# Editing a minibinder against a bacterial calpastatin

The target is a bacterial calpastatin, possibly just one domain of it: MKDAYNLQRFVDAQQPLFQQVLTELEAGQKRSHWMWFVFPQIQGLGRSDTARHYAITDLDEARAYLQHPVLGPRLEQCAAIIAPQVERSARQIFSSPDDMKLHSSMTLFSIAAPERPVFQKVLDTFFGGERDAMTVNLLSR

The starting design is a 94-residue minibinder: SADEELRADAEEVQDQLEFLREFIEQVLKAIEEEEDASEEERERYEELLERYFLDLRKARSEFKREVEEAAEEGVDEEVIREAREVLKAVEDFI

Modelled complex:
């Protein structure tokens, strides 16, 4: 299968870190630096070369990400772990500004796959069900 | 404001430094585990590390110019000092 978007970049970045990601999300407190490639955002939000490298180009890439046999299940797992944590805010779990990156990422993937309810559940739990306006604007281009 | 912008950029550079430090740690753990690293996987880690170091060096160079411009424009001296501490931390790491 051809990897038209080079989704392998996410697999490679996650490989040494993913167990740590799960441990931190289950504990309800992010403690290390992995946000760019575990909860990816639409391009146009980050300024650094690293942020741009892990930016999602458009909805077609977001859909391919979710269909990827490793990445899709990992993202749904991460979202499923935090969605029920109603006793904490996104800021308490992720700190600032990673709470805003969560908002952007879950907006992107909820639009890409509305049939997968877990992304909207994260938006409901932490963001009042509201989409990130910057992400919506960038997608309309 | 110029003060807020410089602080935000300093935080981004510090974030890149801390990410790279943590990534190296996790790669070393992965390599030392039995049955953990093929030659192909090791090559992929080396390519990623090289990219991350180049990204950090570029970010440091751009941030250094930003700090110099901010100092000439009269941005608060404490903000400039904090920004220069980030630059030094990156330089010491590299």

The binder's first helix lies against target P16, L17, H33, W36 and F37 and reaches R47 and S48. Its second helix meets target D12, P16, D49, H53 and Y54. Every structure and every effect on binding here comes from computation, not experiment. Each design is compared with the parent sequence, the best one so far.

## 1. F23→L and Q26→P

Binder F23 packs against target P16 and L17, and binder Q26 against L17. Together, these edits are expected to reduce affinity. The complex cannot be modelled reliably. Proline may disrupt the first helix and leucine offers less surface, but their effects cannot be separated.

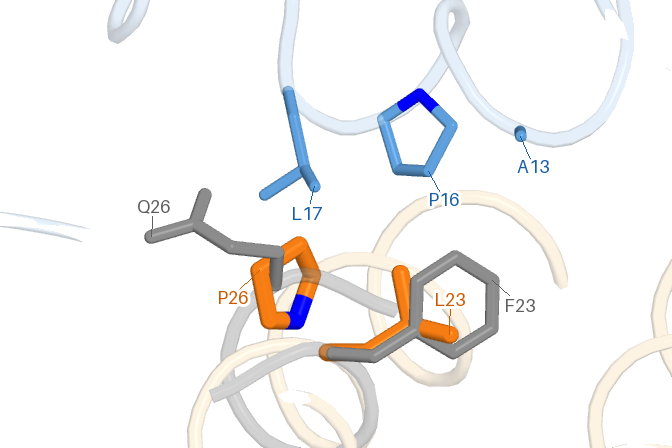
F23→L and Q26→P near target A13, P16 and L17, with old side chains gray, new ones orange and target residues blue. These views use one predicted model apiece and draw its polar contacts as dashes; the text counts only contacts that most of the models share.

## 2. E12→K

Binder E12 rests on target S48 and hydrogen bonds to it. Lysine is expected to reduce affinity, and no dependable binding pose emerges. A positive charge may sit poorly so near target R47.

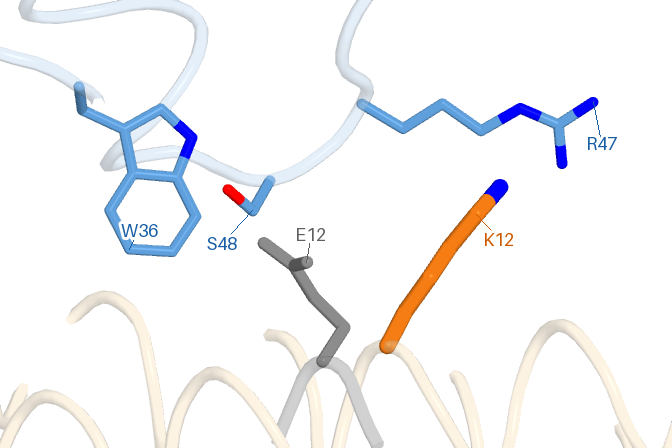
E12→K beside target W36, R47 and S48.

## 3. K58→R

Binder K58 forms a salt bridge with target D49. Expected affinity falls with arginine, and the binder's placement becomes uncertain. The charge is preserved, so the cause is unclear.

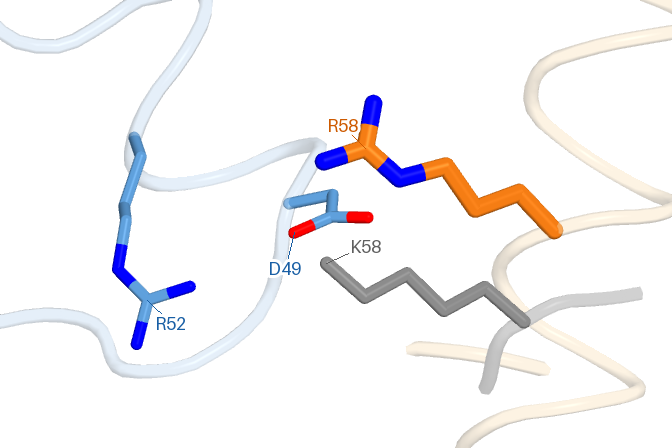
K58→R with target D49 and R52.

## 4. Y45→R

Binder Y45, on the second helix, packs against target P16. The edit is expected to reduce affinity. No trustworthy pose results, perhaps because an aromatic ring covers proline better than a flexible, charged chain does.

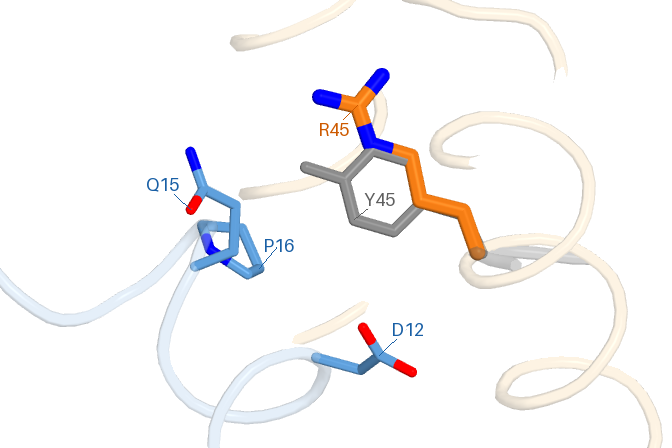
Y45→R, overlaid on the parent's pose, near target D12, Q15 and P16.

## 5. R44→Q

Binder R44 makes a salt bridge with target D12. With glutamine, expected affinity drops. The model settles on no convincing arrangement, plausibly because a neutral amide cannot replace the charge pair.

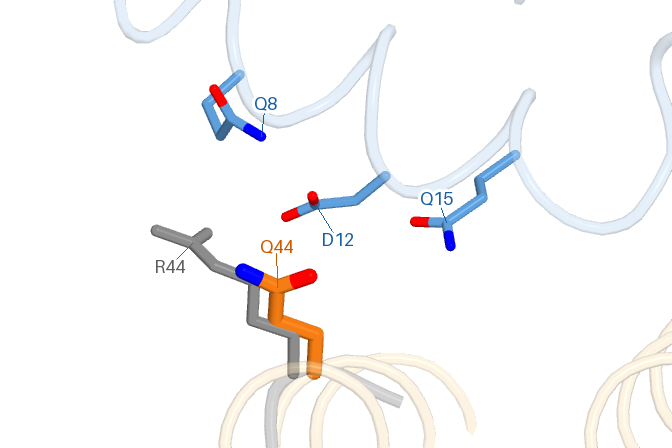
R44→Q near target Q8, D12 and Q15.

## 6. A59→D

Binder A59, on the second helix, has no lasting contact with the target. Aspartate is expected to enhance affinity greatly, and this design becomes the parent sequence. D59 packs against target S48 and D49 and hydrogen bonds to the D49 backbone. That grip on the edge of a loop seems to outweigh having two negative charges close together.

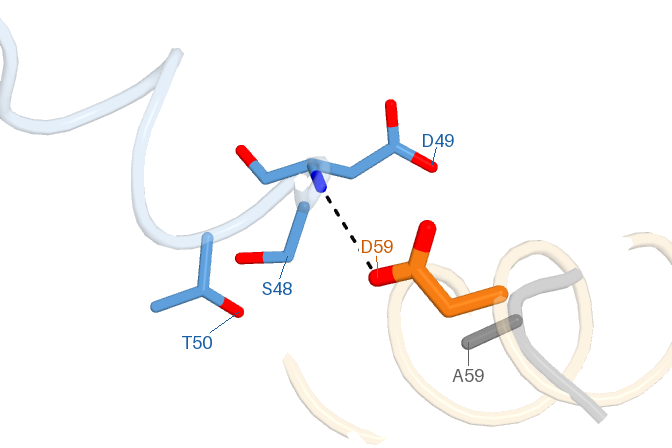
A59→D beside target S48, D49 and T50.

## 7. L49→I

Binder L49, also on the second helix, makes no consistent target contact. Its isomer isoleucine is expected to enhance affinity, so the edit is kept. I49 stays off the interface too. Contacts do not explain the gain, though packing within the binder might.

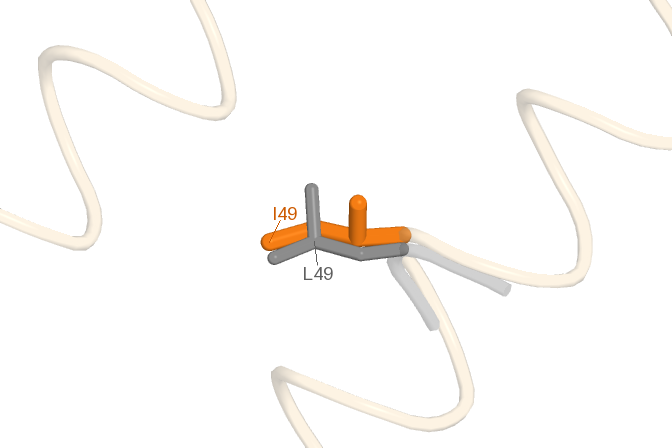
L49→I, with no target residue close enough to draw.

## 8. D55→F

Binder D55 hydrogen bonds to target T50 but lies against the like-charged target D49. Expected affinity rises with phenylalanine, which joins the parent sequence. The ring packs on target D49, T50 and H53. Broader packing and relief from repulsion probably more than repay the lost hydrogen bond.

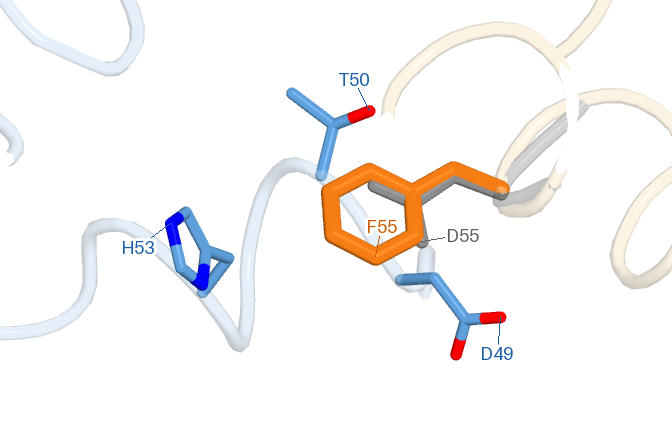
D55→F with target D49, T50 and H53.

## 9. E18→G and K58→R

Binder E18 packs on and hydrogen bonds to target H33, while binder K58 now simply rests against target D49. The pair is expected to reduce affinity. Both new residues only graze those partners, although binder E12 gains packing on target W36 and binder R44 bridges to target D12. Glycine may cost both the H33 bond and helix stability, but arginine could share the blame.

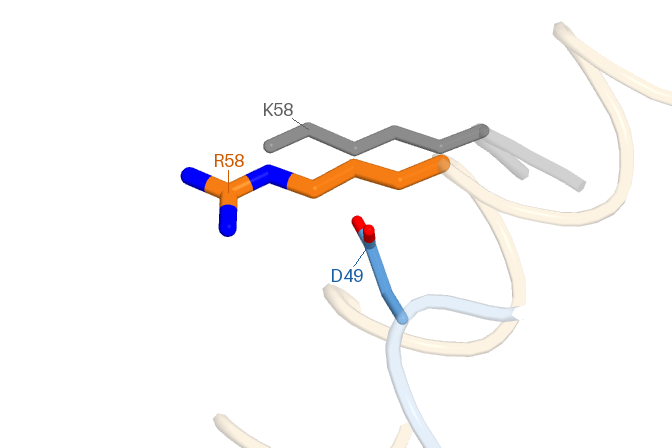
K58→R next to target D49.

## 10. F55→H

Binder F55 covers target D49, T50 and H53. Histidine is expected to reduce affinity. It hydrogen bonds to D49 and still packs on D49 and H53, but loses T50. Since polar aspartate also trails phenylalanine here, broad nonpolar packing appears more useful than a hydrogen bond.

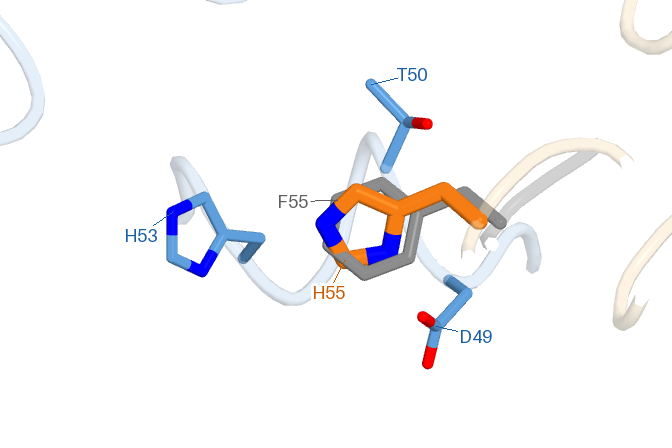
F55→H beside target D49, T50 and H53.

## 11. F19→L

Binder F19, on the first helix, sits against target H33, W36 and F37. Leucine is expected to reduce affinity sharply. It touches the same residues, so the contacts alone give no explanation. In this parent, a flat ring may fit the aromatic patch more closely.

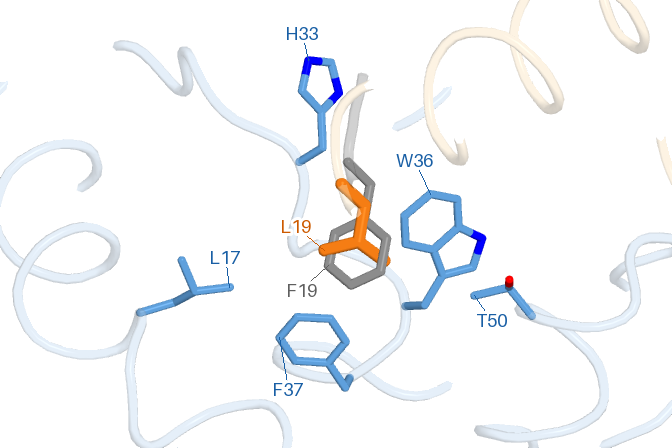
F19→L among target L17, H33, W36, F37 and T50.

## 12. D15→M

Binder D15 lies against target H33 and W36. Methionine leaves expected affinity about the same, and the parent keeps aspartate. The longer chain retains those contacts and reaches target P97, apparently to little benefit.

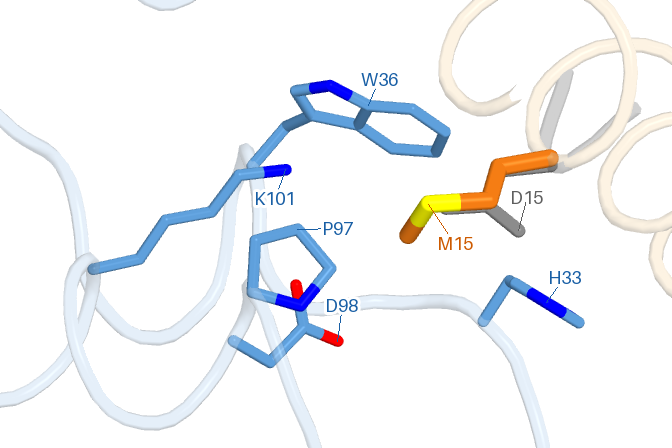
D15→M near target H33, W36, P97, D98 and K101.

## 13. E22→D

Binder E22 packs on target S32 and H33, hydrogen bonding to both the backbone and side chain of H33. A large reduction in affinity is expected from this edit. D22 hardly reaches H33. The charge is the same, so the missing methylene group is the likely cause.

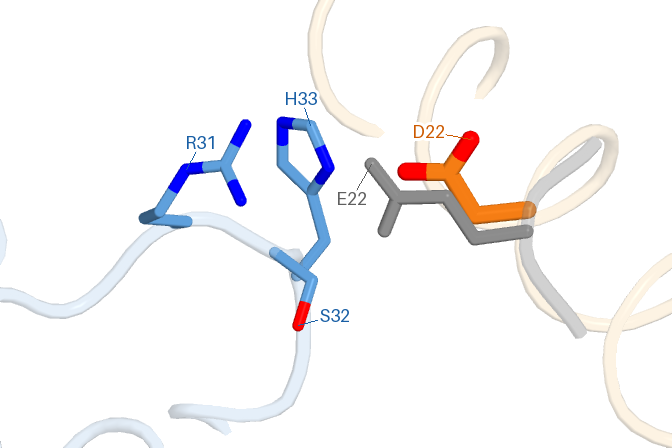
E22→D near target R31, S32 and H33.

## 14. D15→T

Threonine now replaces binder D15, the residue against target H33 and W36. Affinity is expected to hold roughly steady, and the edit is not kept. T15 touches the same residues, suggesting that this position needs no negative charge.

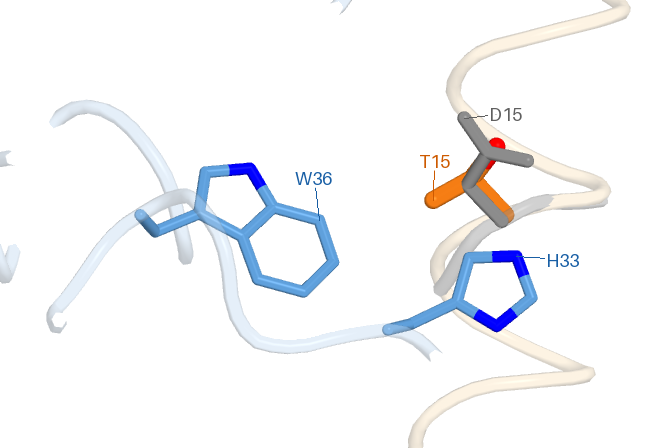
D15→T with target H33 and W36.

## 15. Q16→E and R51→L

Binder Q16 packs on target W36 and hydrogen bonds to target T50, while binder R51 by now only brushes target H53. Together the edits are expected to enhance affinity, and both enter the parent sequence. E16 keeps the old contacts and adds packing on T50, L51 remains marginal, and binder E12 gains packing on W36. The fit around W36 and T50 may be tighter, but neither edit can be credited alone.

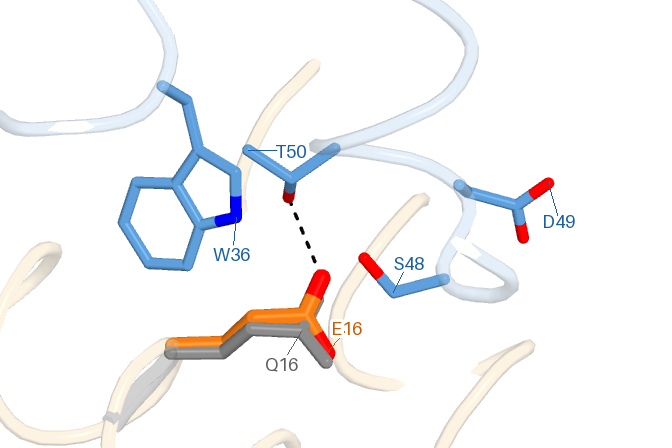
Q16→E beside target W36, S48, D49 and T50.

## 16. L48→N

Binder L48 packs against target D12. Little change in affinity is expected with asparagine, so leucine stays. N48 only skims target D12 and A13, while binder Q26 picks up target L17 and binder K58 picks up target D49. Those gains may offset the loss.

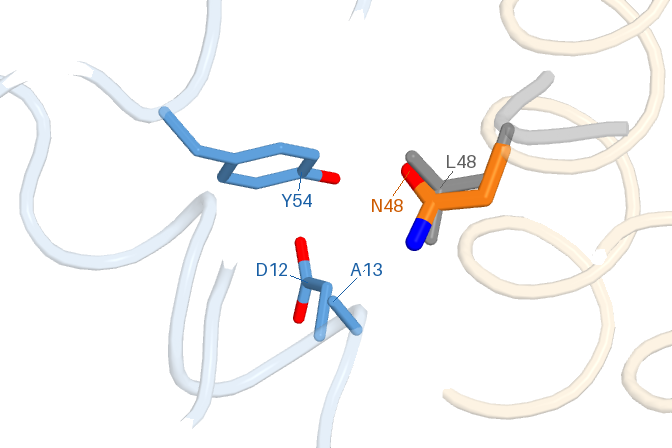
L48→N near target D12, A13 and Y54.

## 17. E22→D

This edit returns on the updated parent, where binder E22 still holds target S32 and H33. Aspartate is again expected to reduce affinity. It keeps a hydrogen bond to H33 but loses the backbone bond and the packing, and binder E12 comes away from target W36. Once more, reach seems to matter.

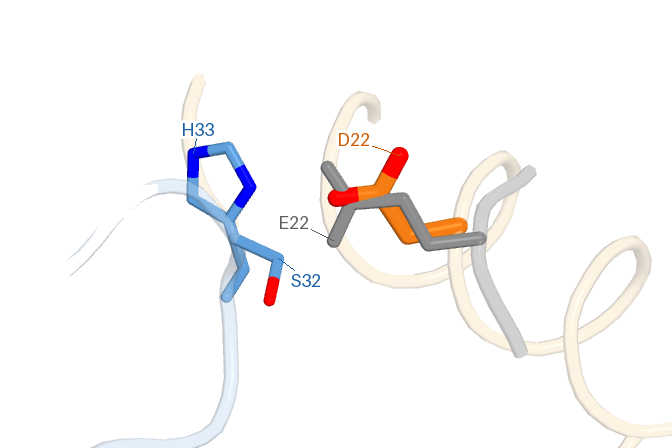
E22→D beside target S32 and H33.

## 18. F19→L and K58→R

Binder F19 packs on target H33, W36 and F37, and binder K58 has only a glancing contact with target D49. The combination is expected to leave affinity about level and is not adopted. L19 keeps the same partners, R58 forms a salt bridge with D49, and binder Q26 and L48 gain packing on target L17 and A13, respectively. These gains may compensate for leucine, but the parent has also changed since either edit was last tried.

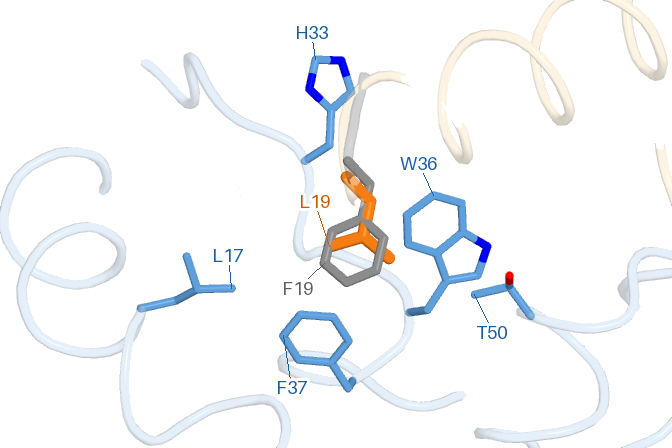
F19→L amid target L17, H33, W36, F37 and T50.

## What the target wants

The best design overall is design 15: SADEELRADAEEVQDELEFLREFIEQVLKAIEEEEDASEEERERYEELIELYFLFLRKDRSEFKREVEEAAEEGVDEEVIREAREVLKAVEDFI

It carries Q16→E, L49→I, R51→L, D55→F and A59→D. Its interface is modelled with confidence, and it is expected to bind far more tightly than the starting design.

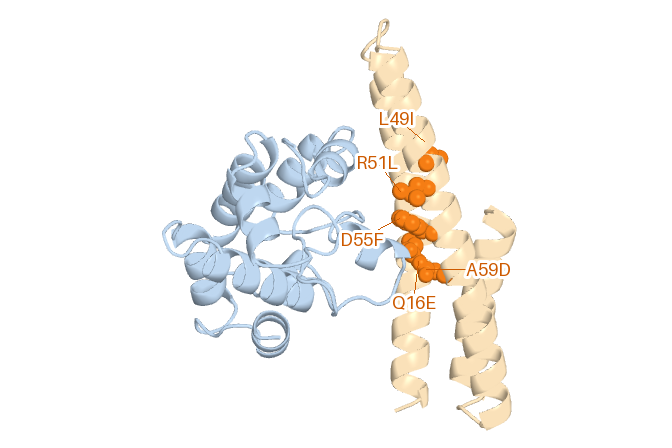
The final complex, with the target pale blue, the binder pale orange and the changed side chains as orange spheres.

On the binder's first helix, the predictions favor phenylalanine at 19 against target H33, W36 and F37, a glutamate at 22 long enough to reach the H33 backbone, and glutamate at 12 near target S48 and K101. On the second, they favor R44 opposite target D12, Y45 on target P16, a nonpolar ring at 55 across target D49, T50 and H53, and aspartate at 59 to bond with the D49 backbone. Binder I49 helps for unclear reasons, and E16 and L51 are supported only as a pair. Binder positions 15 and 48 tolerate the replacements tried.

The predictions argue against shortening binder E22, reversing the charge at 12, neutralizing R44, putting arginine at 45 or placing aspartate or histidine at 55. Leucine at 19 and arginine at 58 each fare poorly alone, though they break even together in a later parent. Glycine and proline in the first helix also deserve caution, although each was tested only alongside another edit.